# Nanobody swaps against human mitochondrial dUTPase

The target was human mitochondrial deoxyuridine 5'-triphosphate nucleotidohydrolase (dUTPase), an enzyme that hydrolyses dUTP to dUMP. The site was a surface of strands and neighbouring loops that mixed hydrophobic and charged side chains. All structures and binding effects described here were predicted by computation, and none was measured.

Target sequence: ASTVGAAGWKGELPKAGGSPAPGPETPAISPSKRARPAEVGGMQLRFARLSEHATAPTRGSARAAGYDLYSAYDYTIPPMEKAVVKTDIQIALPSGCYGRVAPRSGLAAKHFIDVGAGVIDEDYRGNVGVVLFNFGKEKFEVKKGDRIAQLICERIFYPEIEEVQALDDTERGSGGFGSTGKN

Starting nanobody (VHH, 121 residues): EVQLVESGGGVVQPGGSLRLSCAASGFTFRDYEMSWVRQAPGKGPEWVSWIIDYPGFTFYADSVKGRFTISRDNSKNTLYLQMNSLRPEDTALYYCARDALSGPPFSYDYSSQGTLVTVSS

Residues are numbered sequentially along each chain, without an antibody numbering scheme. Each trial made one or two swaps in the baseline, the best design up to that point.

## The Leu50, Tyr73 and Arg125 loops of the target

Trial 1 changed serine 102 to asparagine and proline 104 to serine in the binder's CDR3 loop. Ser102 had rested against target Leu50 and hydrogen-bonded to its backbone, while Pro104 lay on target Tyr73. The pair scored about level with the baseline and was not kept. Asn102 lost the hydrogen bond, and Ser104 added a backbone one to Tyr73. The binder shifted, reaching target Trp9 and Lys10 but loosening at Ala117, Tyr124 and Val131, so gains and losses may have cancelled.

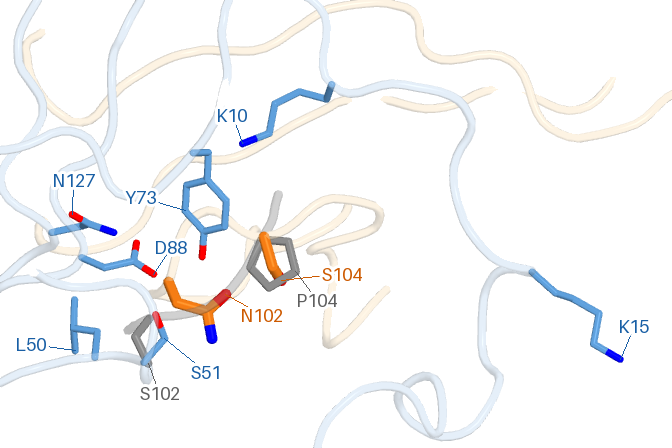
Serine 102 to asparagine and proline 104 to serine near target Leu50 and Tyr73, with old side chains gray, new ones orange and target residues blue. These views use one predicted model apiece and draw its polar contacts as dashes; a bond that most other predictions lack is treated as absent in the text.

Trial 2 swapped aspartate 31 to glutamate. Asp31 had touched target Arg125 and Gly126 and hydrogen-bonded to the Arg125 backbone. The design scored below the baseline and could not be placed reliably on the target. Since the charge was unchanged, the extra methylene probably spoiled a close fit against that backbone.

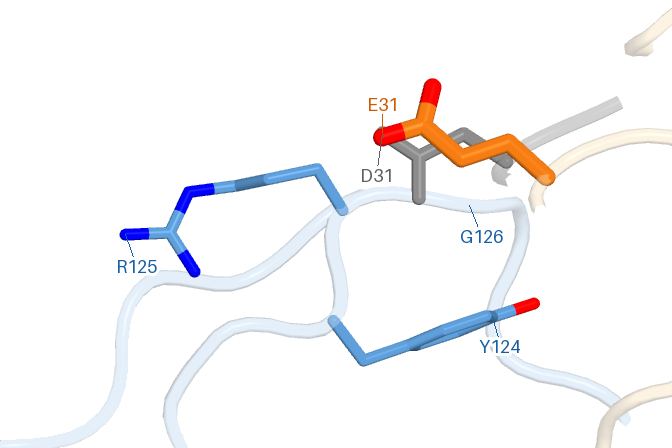
Aspartate 31 to glutamate, with target Tyr124, Arg125 and Gly126.

In trial 3, glycine 103 to tyrosine replaced a residue that made a backbone hydrogen bond to target Tyr73. This scored below the baseline. The binding geometry became uncertain, perhaps because the loop had no room for a ring so near the target.

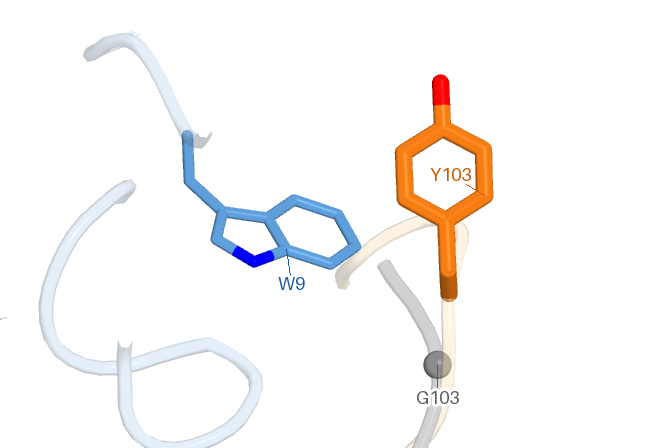
Glycine 103 to tyrosine beside target Trp9, with the old binder laid onto the new pose.

Trial 4 combined glycine 103 to tyrosine with leucine 101 to valine. Leu101 had lain against target Leu50 and Gly126, with a backbone hydrogen bond to Asn127. The combination scored below the baseline and gave no dependable pose. A smaller residue nearby did not rescue Tyr103, and valine's own effect could not be separated.

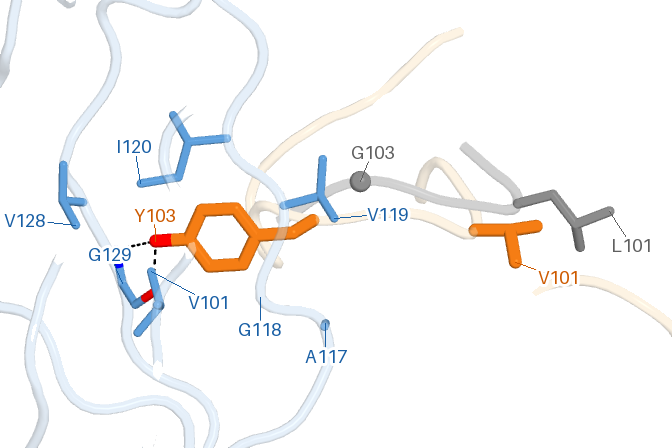
Glycine 103 to tyrosine and leucine 101 to valine near target Ala117, Val119 and Ile120, with the old binder laid onto the new pose.

Trial 5 tested leucine 101 to tryptophan alone, at the same contact with target Leu50 and Gly126. It scored below the baseline. No reliable complex emerged, and the indole may have been too bulky for a spot that accommodated leucine.

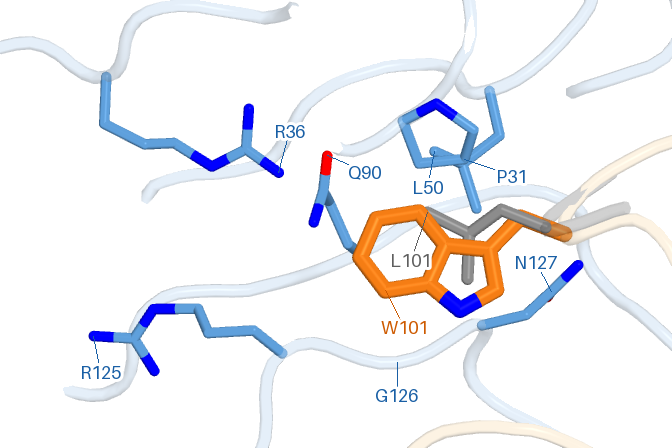
Leucine 101 to tryptophan, with target Leu50, Gly126 and Asn127.

Trial 6 paired leucine 101 to histidine with proline 105 to leucine. Unlike Leu101, Pro105 had no lasting contact with the target. The result was roughly a tie, so the starting design remained the baseline. His101 preserved leucine's contacts and added a hydrogen bond to the target's Arg125 backbone, while Leu105 met target Leu13, Tyr75 and Lys86. The binder moved and gave up other contacts with target Val84, Ala117 and Arg125, which possibly offset those additions.

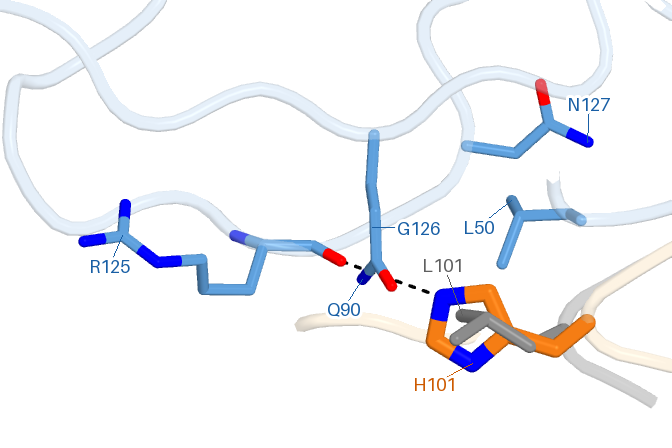
Leucine 101 to histidine, with target Leu50, Arg125, Gly126 and Asn127.

## The target's strands and N-terminal segment

Trial 7 changed proline 55 to glycine and phenylalanine 106 to glycine. Pro55 had sat on target Ala117 and Val131, whereas Phe106 only grazed target Ala6, Trp9 and Ser19. The variant scored below the baseline, with its placement unresolved. Two glycines would remove nonpolar surface and loosen two loops, and either swap could have been responsible.

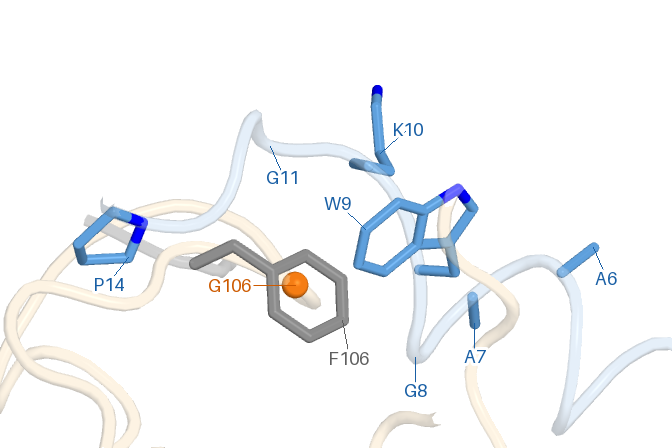
Phenylalanine 106 to glycine, with target Ala6, Trp9 and Pro14.

Trial 8 swapped alanine 100 to lysine and tyrosine 108 to phenylalanine. Ala100 had brushed target Lys86, and Tyr108 had no consistent partner. This design scored above the baseline and replaced it. In a shifted pose, Phe108 settled against Trp9, Leu13 and Pro14 of the target's N-terminal segment, and binder Val37 and Trp47 also reached Trp9. Lys100 still only brushed Lys86. Losing the hydroxyl plausibly suited the ring to this hydrophobic patch, although the trial did not isolate either swap.

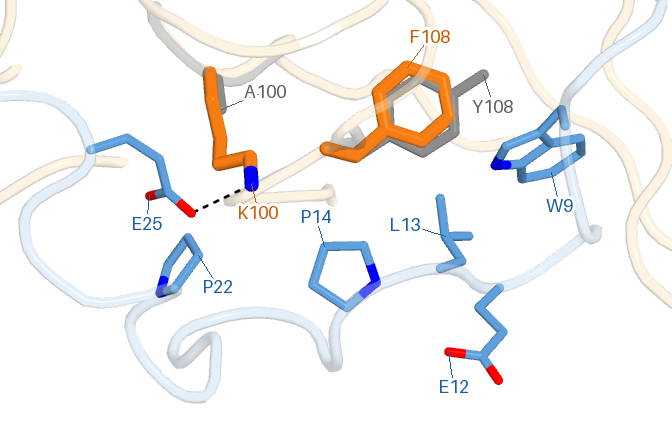
Tyrosine 108 to phenylalanine and alanine 100 to lysine, with target Trp9, Leu13 and Pro14 and the old binder laid onto the new pose.

Trial 9 took tyrosine 54 to isoleucine. In the new baseline, Tyr54 touched target Val119, Ile120, Tyr124, Val128 and Gly129 and hydrogen-bonded to the Gly129 backbone. The swap scored about even and was not carried forward. Ile54 retained only Ile120 and Tyr124, but binder Trp50 reached target Thr3 and binder Ser102 hydrogen-bonded to target Glu25. Those gains may have compensated for the smaller side chain.

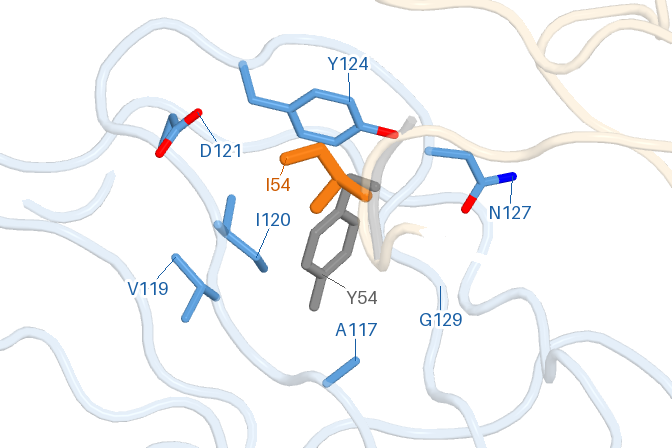
Tyrosine 54 to isoleucine, with target Val119, Ile120, Tyr124 and Gly129.

Trial 10 changed lysine 100 to glycine and phenylalanine 108 to tyrosine, altering the glancing contact with target Lys86 and the ring on target Trp9, Leu13 and Pro14. It scored far below the baseline, and no trustworthy pose was found. The restored hydroxyl may have been costly to bury, and glycine may also have made CDR3 too flexible.

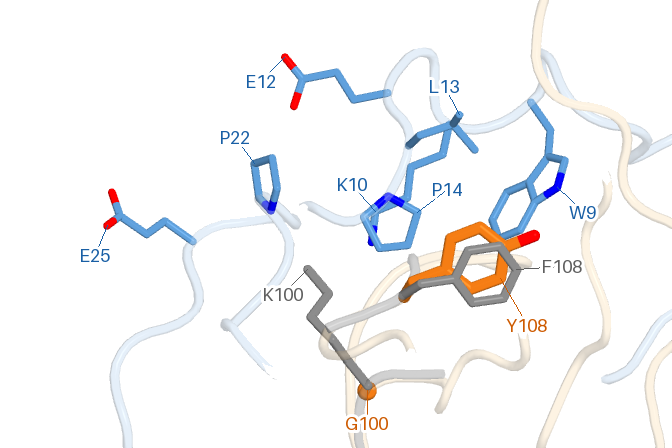
Phenylalanine 108 to tyrosine and lysine 100 to glycine, with target Trp9, Leu13 and Pro14.

In trial 11, phenylalanine 108 to aspartate was the only swap, at that same patch. The design fell far below the baseline and had no well-defined position on the target. A short, charged side chain would be expensive to strip of water and could hardly cover the patch, which suggested that position 108 needed a hydrophobic residue.

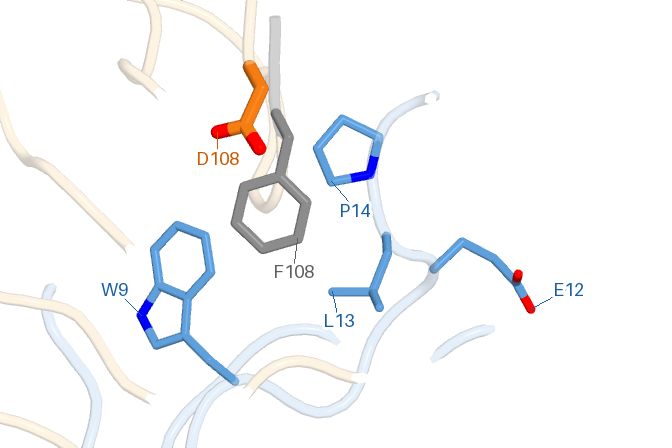
Phenylalanine 108 to aspartate, with target Trp9, Glu12, Leu13 and Pro14.

Trial 12 combined glycine 103 to glutamine with tyrosine 110 to methionine. Gly103 then had backbone hydrogen bonds to target Tyr73 and Lys86, while Tyr110 skimmed target Pro14 and Ser19. Together the swaps scored far below the baseline. The complex was too uncertain to interpret, though Gly103's closer involvement made its loss the likelier cause.

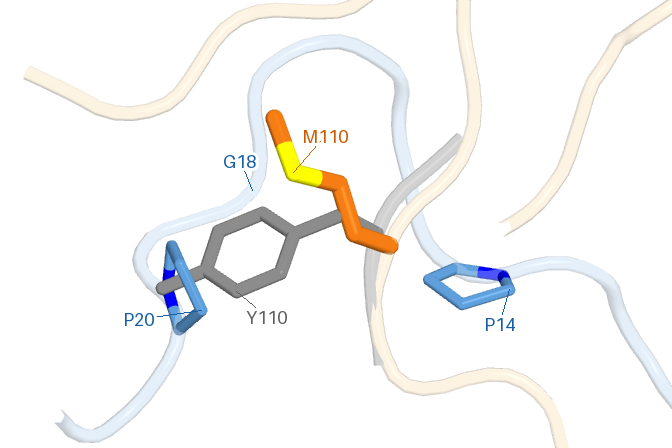
Tyrosine 110 to methionine near target Pro14, Gly18 and Pro20, with the old binder laid onto the new pose.

Trial 13 swapped phenylalanine 106 to leucine and phenylalanine 108 to methionine. Phe106 had contacted target Gly5, Ala6 and Trp9, with a backbone hydrogen bond to Trp9, and Phe108 still covered Trp9, Leu13 and Pro14. Scoring slightly above the baseline, the pair was carried forward. Leu106 touched only Trp9, Met108 touched Trp9 and Pro14, and binder Pro105 gained target Tyr75. The contacts did not clearly explain the small gain, but neither position appeared to require an aromatic ring.

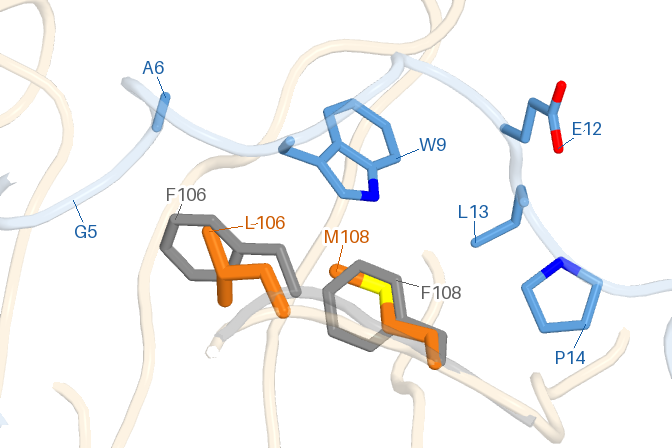
Phenylalanine 106 to leucine and phenylalanine 108 to methionine, with target Gly5, Ala6, Trp9, Leu13 and Pro14.

## Around target Tyr73 and Lys86

Trial 14 changed glycine 103 to proline and proline 104 to threonine. Both old residues had engaged target Tyr73, Gly103 through a backbone hydrogen bond and Pro104 by packing. The design scored far below the baseline and lacked a credible pose. Proline has no amide hydrogen and allows few backbone angles, so moving it one place along may have distorted the loop.

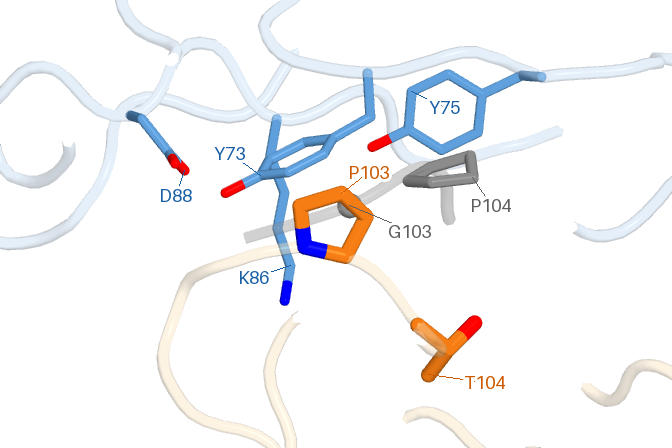
Glycine 103 to proline and proline 104 to threonine, with target Tyr73, Tyr75, Lys86 and Asp88.

Trial 15 swapped glutamate 33 to tryptophan, replacing a residue that formed a salt bridge with target Lys86. It scored above the baseline and was kept. Trp33 lay across target Val84, Lys86 and Gly129. Lys86 gained a salt bridge with binder Asp99 and backbone hydrogen bonds with binder Lys100 and Gly103. The indole probably helped by covering nonpolar strand surface while the lysine's charge found other partners.

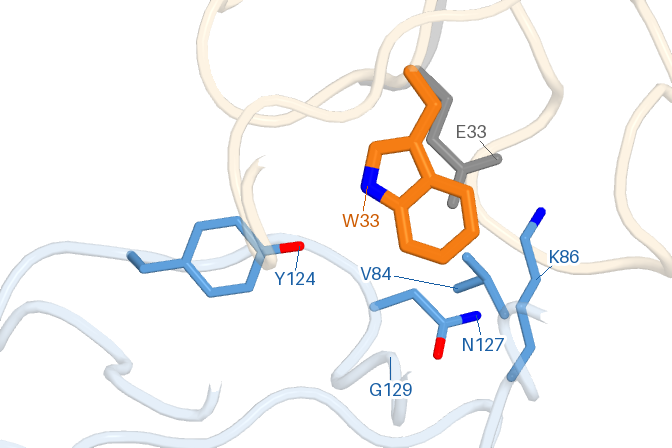
Glutamate 33 to tryptophan, with target Val84, Lys86 and Gly129.

Trial 16 tested glycine 103 to glutamine alone, where the backbone bonded to target Tyr73 and Lys86. The result was far below the baseline, with no reliable placement. This swap alone could therefore have accounted for trial 12. Every replacement tried at 103 had scored lower, suggesting a need for glycine's small size or unusual backbone angles.

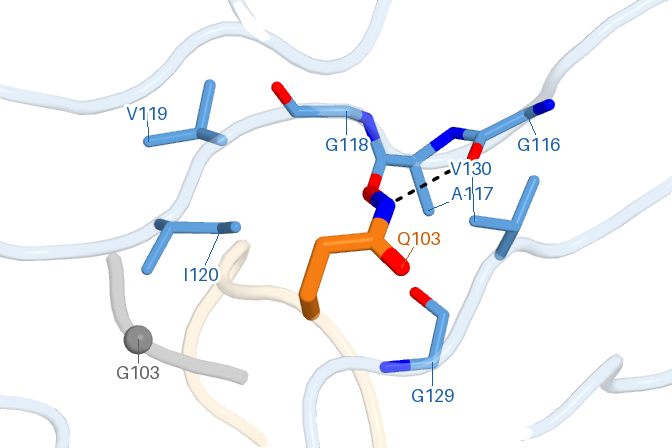
Glycine 103 to glutamine near target Ala117, Val119 and Gly129, with the old binder laid onto the new pose.

## The rim at target Ser19 and Pro22

Trial 17 changed glycine 26 to threonine and tyrosine 110 to glutamine. Gly26 had no regular target partner, and Tyr110 now rested on target Ser19 and Pro22. The variant scored on a par with the baseline and was not adopted. Thr26 stayed uninvolved, while Gln110 kept Pro22 and hydrogen-bonded to the target's Gly23 backbone. A shift in pose added contacts between binder Arg30 and target Asp123 but cost packing at target Trp9 and Leu13, apparently an even trade.

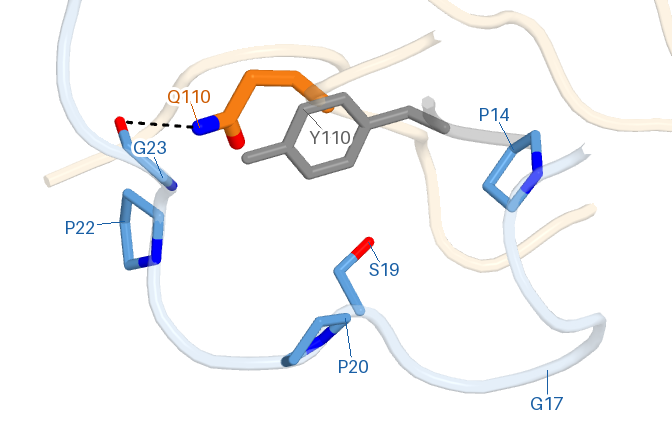
Tyrosine 110 to glutamine, with target Ser19, Pro22 and Gly23.

## The whole interface

The best design came from trial 15 and scored far above the start, with a moderately confident predicted interface. Its net swaps were glutamate 33 to tryptophan, alanine 100 to lysine, phenylalanine 106 to leucine and tyrosine 108 to methionine.

Final sequence: EVQLVESGGGVVQPGGSLRLSCAASGFTFRDYWMSWVRQAPGKGPEWVSWIIDYPGFTFYADSVKGRFTISRDNSKNTLYLQMNSLRPEDTALYYCARDKLSGPPLSMDYSSQGTLVTVSS

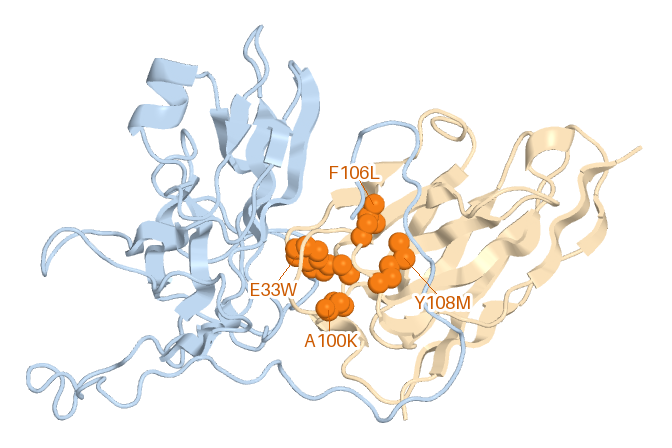
The final complex, with the target pale blue, the binder pale orange and side chains that differ from the start as orange spheres.

The predictions favored hydrophobic coverage of two target surfaces. Around the strands, binder Trp33, Trp50, Ile52 and Phe59 gathered on target Val84, with tryptophan preferred to glutamate at 33. Binder Pro55 and Phe57 covered target Ala117 and Val131, and either tyrosine or isoleucine at 54 served against target Ile120 and Tyr124. On the N-terminal segment, the target's Trp9, Leu13 and Pro14 patch suited methionine or phenylalanine at binder position 108, supported by binder Val37, Trp47 and leucine or phenylalanine at 106.

The favored polar contacts were binder Arg30 with target Asp123, binder Asp31 with the target's Arg125 backbone, and binder Asp99 with target Lys86. In CDR3, the predictions favored a medium-sized residue such as leucine at 101 and, most consistently, glycine at 103 beside target Tyr73 and Lys86. They argued against replacing that glycine, lengthening Asp31 to glutamate, or placing tryptophan at 101 or aspartate at 108. On the weaker evidence of paired swaps, they also disfavored tyrosine at 108 and new glycines at 55, 100 and 106.